Substitutions in a minibinder against a Pedobacter bacteriocin-protection protein

The target is a Pedobacter bacteriocin-protection protein of the YdeI/OmpD-associated family.

Target sequence: MEDRLTIYPADNTQWREWLALNHTECNGIWLIYNKKIKGKELPGLCWSEAVDTALCFGWIDSKKLPIDEEKFMQFFSKRKPKSGWSKINKAKVKNLIELGLMTDAGLKTIKAAKLDGSWKTLDAAEKLIMPKDLALMLKANSHCEVFFASLSNSAKKSVFYWLLSAKKEETRNRRIAEIIRFTSEGKLPKQF

Starting binder sequence: PPKFLEDFMTDPEISWDTLKNEGKDYVKENFPDPDEKLEEIEDVFSDEDILSDELYIILLGILA

Predicted structure:
């Protein structure tokens, strides 16, 4: 297989030091963890600390791969522009800010997410805030807009979550077009 | 959201394969027309560059 850039820190101090030196110039690295053994907890770097420390520098975890019976590894990289934030990671960064552990790089990712809307992606769906792209299409078709406005809160949320689940922009755009087509007939797509 | 999805975000020993299978089982058990959602699950787990937060949000939307 290929040469993966990896690190196996003895503790969180080593992981934080690596990030402090490398978080700007390096695009990602595989972090090696020890697995738990029969319920024992080992001293050193634990997963929760590693994720927290990465967030301090605007980095985030992703794919996990097995190594063997004693170890696994996980990829860490810079958070991508416009990537949404889970409420778990929002809570983590709030706490890290309160503890004084966040760096300017970490704070900039939060600021960028707030400016581009990705900080509030989940909140918007729950609060029935219309996505801008859907709103533009509904406004272009006033009959559709009137029908959509008449829907229950539950039906609106279902539509917004359906758009959220579209990984590709072309899938999202196809779903918006389907919503416009069906609402022009006074209904929602069949799965609703 | 389903408990297995929340557990994934807090338990490092839950594998991505386990999460994928739990997601598929949930869709089969809870949706009468699961095929599109099952394809979406395959697609999201095939993305080599997907971030943990992105995976969480997309799965939350699929399973809603």
């Amino acid at each position: 297989m290929e040469d993966r850039l990896t690190i196996y820190p003895a503790d969180n101090t080593q992981w934080r030091e690596w990030l402090a030196l490398n978080h700007t110039e390096c695009n990602g690295i595989w972090l090696i963890y020890n697995k738990k053994i029969k319920g024992k907890e080992l001293p050193g770097l634990c997963w929760s600390e590693a994720v927290d420390t990465a967030l301090c520098f605007g980095w985030i975890d992703s794919k996990k791969l097995p190594i063997d019976e004693e170890k696994f590894m996980q990829f860490f990289s810079k958070r991508k522009p416009k990537s949404g934030w889970s409420k778990i990671n929002k809570a983590k960064v709030k706490n890290l800010i309160e503890l004084g552990l966040m760096t300017d790089a970490g704070l900039k990712t939060i600021k960028a997410a707030k400016l581009d809307g990705s900080w509030k992606t989940l909140d918007a769906a729950e609060k029935l805030i219309m996505p801008k792209d859907l709103a533009l299409m509904l406004k272009a078709n006033s009959h559709c807009e009137v029908f959509f406005a008449s829907l229950s809160n539950s039906a609106k949320k279902s539509v917004f979550y359906w758009l959220l689940s579209a990984k590709k922009e072309e899938t999202r755009n196809r779903r918006i077009a389907e919503i416009i087509r069906f609402t022009s007939e006074g209904k929602l797509p069949k799965q609703f | 959201p389903p408990k297995f999805l929340e557990d994934f975000m807090t338990d490092p020993e839950i594998s991505w394969d386990t999460l994928k299978n739990e997601g598929k089982d949930y869709v089969k058990e809870n949706f009468p027309d699961p095929d599109e959602k099952l394809e979406e699950i395959e697609d999201v787990f095939s993305d080599e560059d997907i971030l943990s937060d992105e995976l969480y949000i997309i799965l939350l939307g699929i399973l809603a």

All structures and changes in binding described here are predicted, not measured.

1. The first variant combines p.Pro12Glu and p.Leu51Asn in the binder's loops. Pro12 rests against target Trp47 and hydrogen-bonds through its backbone to Lys64, while Leu51 lies against target Ile60 and Lys80. The pair makes for a better predicted binder and becomes the working design. Glu12 keeps proline's contacts and reaches target Lys36; Asn51 stays on Ile60 and hydrogen-bonds to target Ser83. Polar groups may suit these partly polar surroundings, though neither substitution can be credited alone.

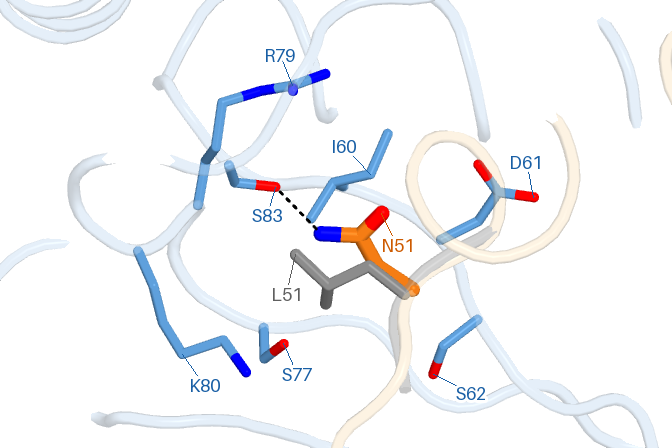
Close-up of p.Leu51Asn with target Ile60, Lys80 and Ser83, showing the old side chain in gray, the new one in orange and target residues in blue. These views use one predicted model apiece and draw its polar contacts as dashes; the text follows the consensus of the predictions, so the two can differ.

2. Substitutions p.Glu54Asp and p.Ile57Val shorten side chains in the binder's fourth helix. Glu54 hydrogen-bonds to target Ser83 and pairs with Lys167; Ile57 contacts target Gly84, Trp85 and Leu164. Predicted affinity holds steady, and the working design stays. Asp54 retains Ser83 and trades the salt bridge for a hydrogen bond to the Gly84 backbone, while Val57 exchanges Trp85 for target Leu122. These trades may roughly balance.

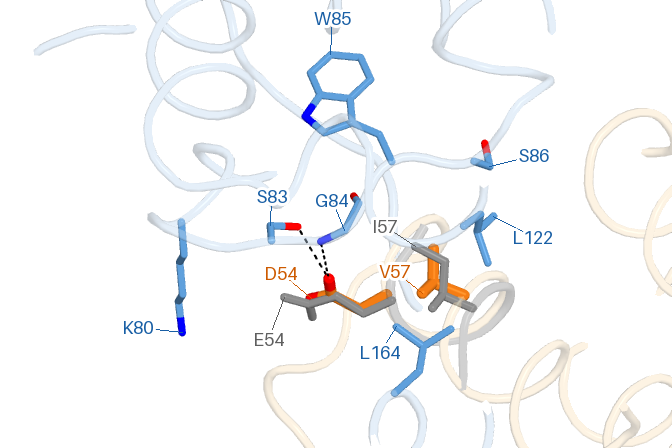
Substitutions p.Ile57Val and p.Glu54Asp with target Ser83, Gly84, Trp85, Leu122 and Leu164.

3. Next, p.Glu40Phe and p.Glu54Leu replace acids with hydrophobic residues. Binder Glu40, in the third helix, forms a salt bridge with target Arg175, and Glu54 engages target Ser83 and Lys167. This variant is predicted to bind far less avidly than the working design. The binder shifts position, with Phe40 against target Trp162 and Gln191 and Leu54 only grazing target Leu122. The new packing apparently cannot replace the lost polar bonds.

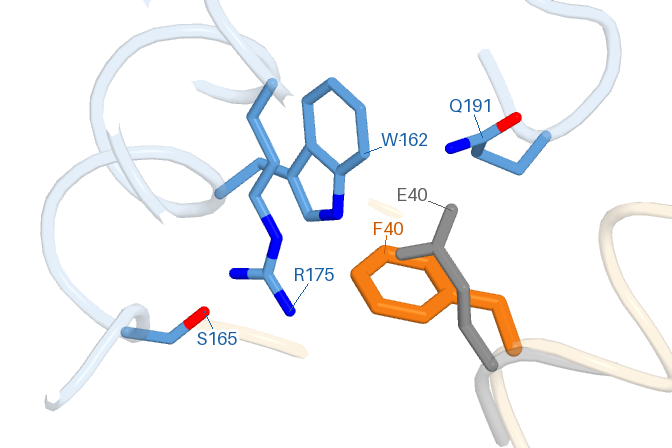
Substitution p.Glu40Phe with target Trp162, Ser165, Arg175 and Gln191.

4. Substitutions p.Leu5Val and p.Ile14Ala trim the binder's first helix and the following loop. Leu5 has no lasting target contact, and Ile14 hydrogen-bonds through its backbone to target Lys64. With both included, the binder is expected to outbind the working design, which it replaces. Val5 makes no steady contact and Ala14 only brushes Lys64, but binder Asp11 and Trp16 gain backbone hydrogen bonds to that lysine, and binder Met9 reaches target Ser86. Reduced bulk may let the loop settle against the target strand.

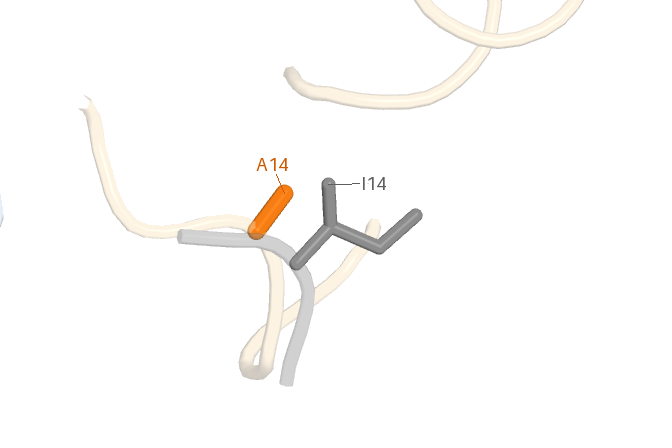
Substitution p.Ile14Ala, with no target residue near enough to be drawn.

5. This variant carries p.Asp33Gln and p.Lys37Glu. The binder's loop residue Asp33 skims target Lys190, and Lys37, in the third helix, rests on target Gln191. Computed affinity decreases relative to the working design. Gln33 has no steady partner, Glu37 hydrogen-bonds to target Trp162, and binder Trp16 and Asp49 lose their respective links to target Lys64 and Lys80. Those distant losses may outweigh the new bond.

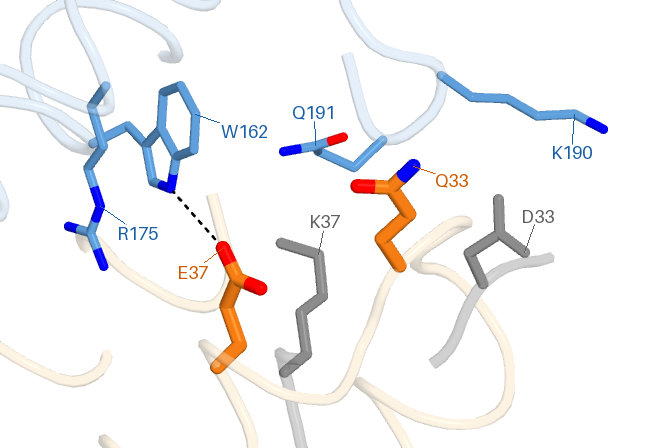
Substitutions p.Lys37Glu and p.Asp33Gln with target Trp162, Arg175, Lys190 and Gln191.

6. Substitutions p.Glu40Asp and p.Asp53Trp alter the binder's third and fourth helices. Glu40 pairs with target Arg175. Asp53 forms a salt bridge with target Arg79, hydrogen-bonds to Ser86 and Asn89, and lies against Ile60 and Trp85. The pair sharply impairs predicted binding. Asp40 preserves its salt bridge, whereas Trp53 merely leans on target Ser86 and Ile88. The likelier cause is therefore position 53, where a bulky ring cannot reproduce the carboxylate's polar network.

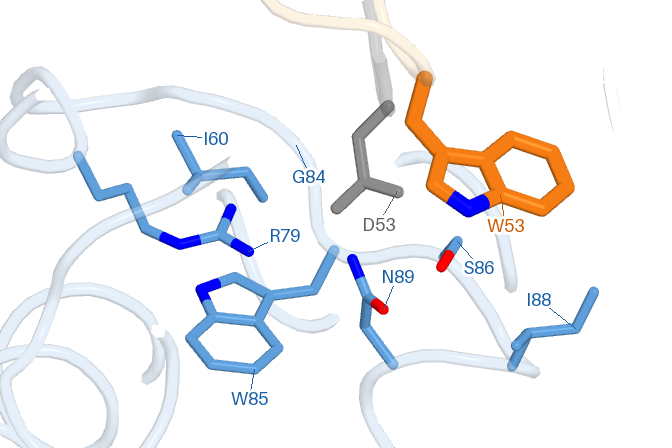
Substitution p.Asp53Trp with target Arg79, Trp85, Ser86, Ile88 and Asn89.

7. Substitutions p.Glu48Arg and p.Asp49Glu affect neighboring acids in a binder loop, which form salt bridges with target Lys63 and Lys80, respectively. Against the target, they make for a worse predicted binder. Arg48 finds no stable partner, and Glu49 holds Lys80 through a backbone hydrogen bond instead of a salt bridge. Reversing a charge near a lysine is plausibly costly, and lengthening the adjacent acid may spoil its geometry.

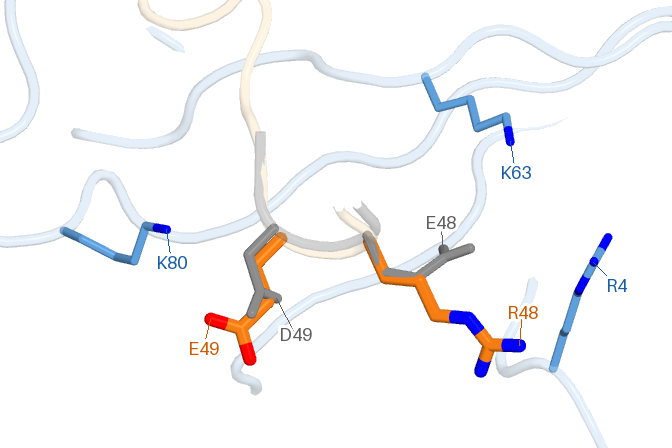
Substitutions p.Asp49Glu and p.Glu48Arg with target Arg4, Lys63 and Lys80.

8. Here p.Glu54Asp returns, accompanied by p.Leu60Gln. In the binder's fourth helix, Glu54 hydrogen-bonds to target Ser83 and Leu60 lies against target Tyr161. Modelled affinity goes down. Asp54 again engages Ser83 and the Gly84 backbone, while Gln60 leaves Tyr161 for target Leu122. Since Asp54 appears tolerated in variant 2, suspicion falls on the lost hydrophobic contact with the tyrosine, although the two backgrounds differ.

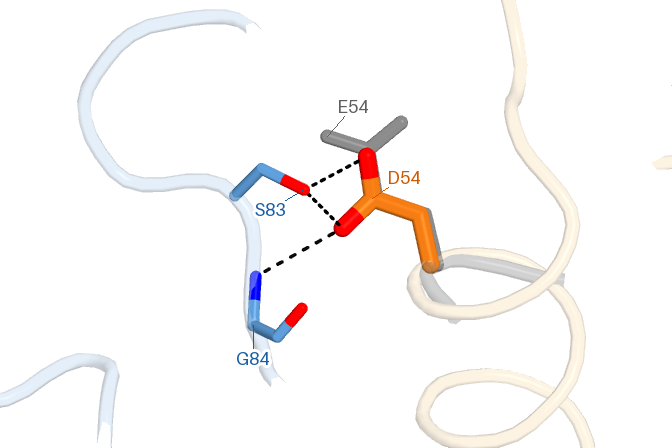
Substitution p.Glu54Asp with target Ser83 and Gly84.

9. The next variant joins the loop substitutions p.Glu12Arg and p.Ile50Thr. Binder Glu12 now forms a salt bridge with target Lys36, contacts Trp47 and Phe72, and hydrogen-bonds through its backbone to Lys64. Binder Ile50 rests on target Lys167. The variant is expected to bind much less avidly than the working design. Arg12 keeps only the backbone bond, Thr50 hydrogen-bonds to Lys167, and binder Asp11 and Trp16 lose their backbone bonds to Lys64. A positive charge between target lysines may unsettle the loop, though Thr50 could contribute.

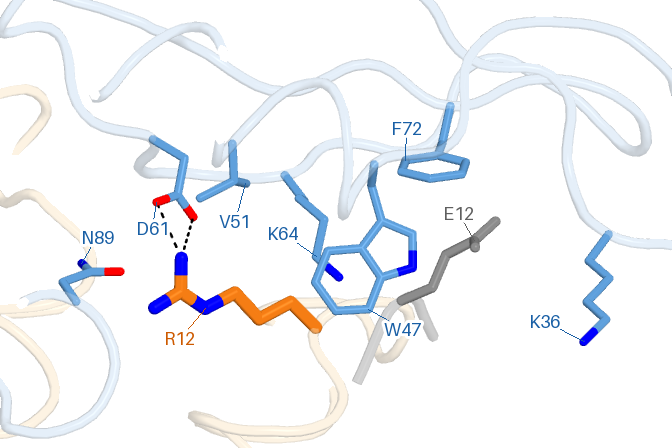
Substitution p.Glu12Arg with target Lys36, Trp47, Lys64 and Phe72.

10. Substitutions p.Trp16Gln and p.Asp17Leu lie in the binder's second helix. Trp16 covers target Ser62, Lys63 and Lys64 and shares a backbone hydrogen bond with the last; Asp17 only grazes target Leu65 and Pro66. With these included, the binder is predicted to underperform the working design. Gln16 contacts only Lys63, and Leu17 has no steady partner. The broad indole ring probably covers this strand in a way glutamine cannot.

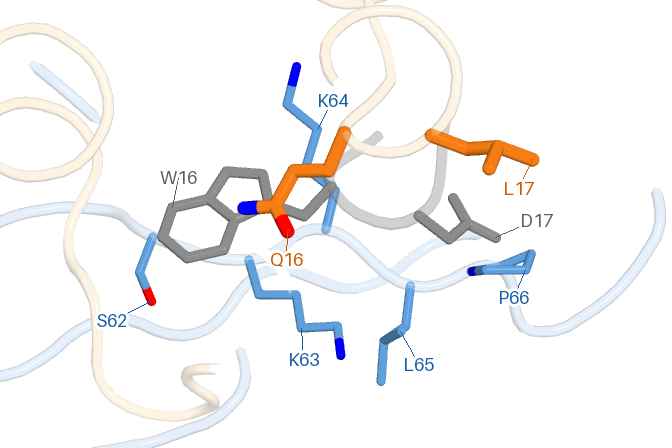
Substitutions p.Trp16Gln and p.Asp17Leu with target Ser62, Lys63, Lys64, Leu65 and Pro66.

11. The binder's third helix receives p.Lys37Leu and p.Phe45Arg. Lys37 lies against target Gln191, and Phe45 makes only glancing contact with target Lys63. Computed affinity decreases steeply relative to the working design. Leu37 loses hold of the target. Arg45 makes a backbone hydrogen bond to Lys63 but brings a positive charge close to it, and binder Glu48 loses its salt bridge there. Repulsion is a plausible cause, and removing the phenylalanine might also disturb the binder's own packing.

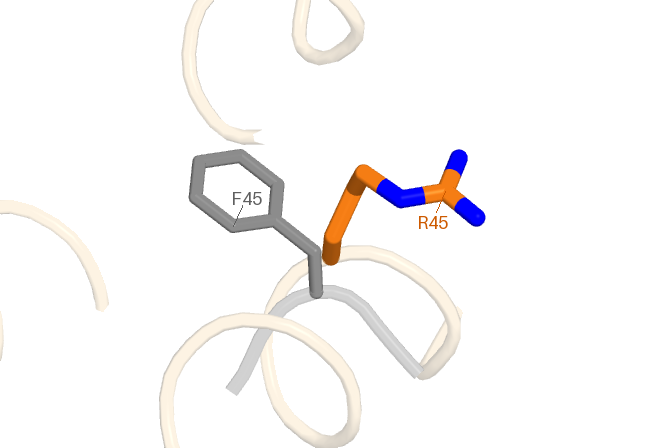
Substitution p.Phe45Arg, with no target residue within drawing range.

12. This variant pairs p.Asp11Ile with p.Gly61Trp. The backbone of binder Asp11 hydrogen-bonds to target Lys64, while Gly61, in the fourth helix, just brushes target Tyr161, Trp162 and Ser165. The combination impairs predicted binding. Ile11 keeps the backbone bond, and Trp61 spreads across target Ser158, Tyr161, Trp162, Gln191 and Phe192. Binder Met9, Trp16 and Lys37 each give up a contact, so the added bulk may disturb the fit elsewhere. Losing an acid near Lys64 could also matter.

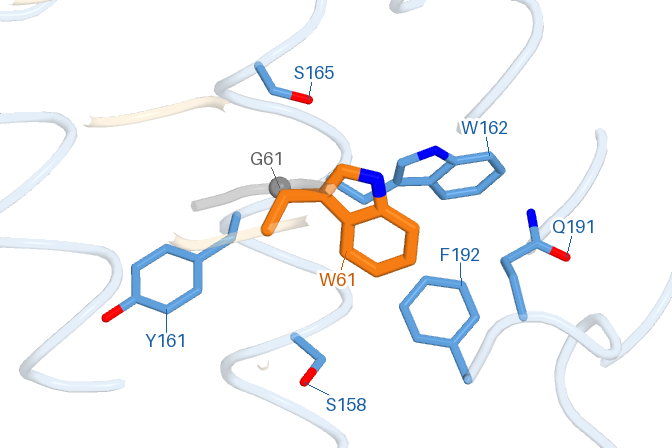
Substitution p.Gly61Trp with target Ser158, Tyr161, Trp162, Gln191 and Phe192.

13. Substitutions p.Glu12Pro and p.Glu48Pro put prolines in the binder's loops, the first restoring the starting residue. Glu12 pairs with target Lys36 and contacts Trp47, Lys64 and Phe72; Glu48 pairs with target Lys63. Together the substitutions make for a worse binder in the prediction. Pro12 retains Trp47 and the backbone bond to Lys64, while Pro48 has no lasting contact. Binder Glu13 picks up contacts with Lys36 and Phe72, but these apparently do not offset the lost salt bridges.

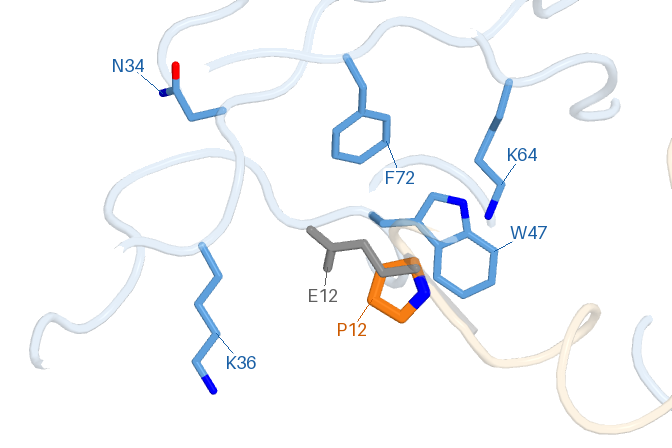
Substitution p.Glu12Pro with target Lys36, Trp47, Lys64 and Phe72.

14. Substitutions p.Asp11Asn and p.Glu54Met neutralize binder acids. Asp11 bonds through its backbone to target Lys64, and Glu54 hydrogen-bonds to target Ser83. Predicted affinity goes down. Asn11 preserves its bond, Met54 touches Ser83 without hydrogen bonding, and binder Trp16 loses its hold on Lys64. Read alongside the leucine and aspartate variants, this suggests that position 54 prefers a carboxylate, although the charge lost at position 11 may share the blame.

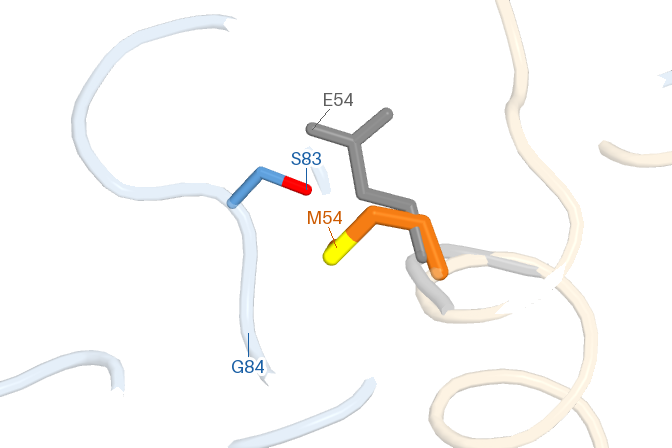
Substitution p.Glu54Met with target Ser83 and Gly84.

15. This variant combines p.Glu12Gln and p.Asp53Leu. Binder Glu12 pairs with target Lys36 beside Trp47 and Phe72, and Asp53 bonds to target Arg79, Ser86 and Asn89. The variant is predicted to bind far less avidly than the working design. Gln12 keeps the aromatic contacts and its backbone bond but loses Lys36. Leu53 rests on target Trp85 and Ser86 with no polar bonds. Leucine is near aspartate in size, so this result and the tryptophan variant together suggest that the site needs polar chemistry as well as fit.

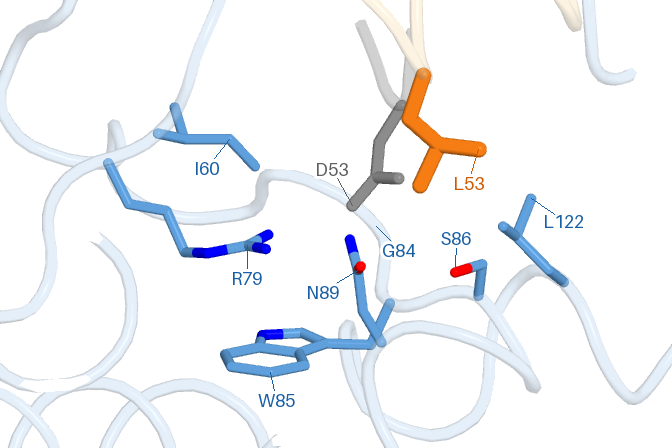
Substitution p.Asp53Leu with target Ile60, Arg79, Trp85, Ser86 and Asn89.

The best design overall is variant 4, carrying p.Leu5Val, p.Pro12Glu, p.Ile14Ala and p.Leu51Asn. It is predicted to bind far better than the starting design, with a confidently modelled interface.

Final binder sequence: PPKFVEDFMTDEEASWDTLKNEGKDYVKENFPDPDEKLEEIEDVFSDEDINSDELYIILLGILA

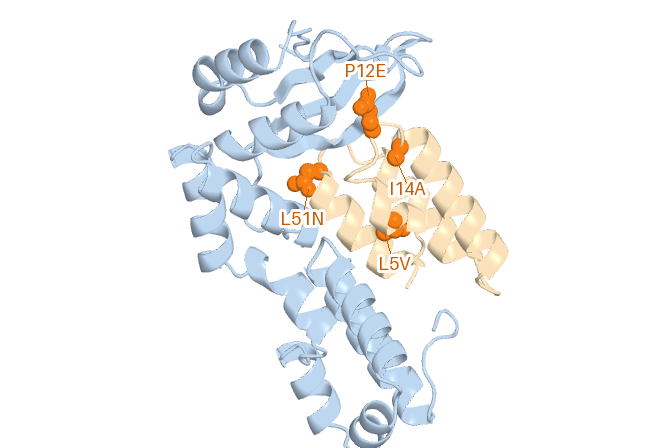
The final complex, with the target in pale blue, the binder in pale orange and side chains that differ from the start as orange spheres.

The predictions favor a binder that meets this target's basic residues with acids, although paired substitutions leave individual contributions uncertain. Binder Asp53 appears central, bonding to target Arg79, Ser86 and Asn89. Binder Glu12, Glu40, Asp47, Glu48 and Asp49 pair with target Lys36, Arg175, Lys167, Lys63 and Lys80, respectively. Hydrogen bonds from binder Asn51 and an acid at position 54 engage target Ser83, while binder Ser52 engages target Asp61.

The favored packing places binder Trp16 over the target strand from Ser62 to Lys64, with a small residue at binder position 14. Aliphatic side chains at binder positions 57, 58 and 60 meet target Leu164, Ser165 and Tyr161, respectively. The predictions disfavor positive charge at binder positions 12, 45 and 48, hydrophobic replacements for the acids at 40, 53 and 54, and, less certainly, bulk at 61.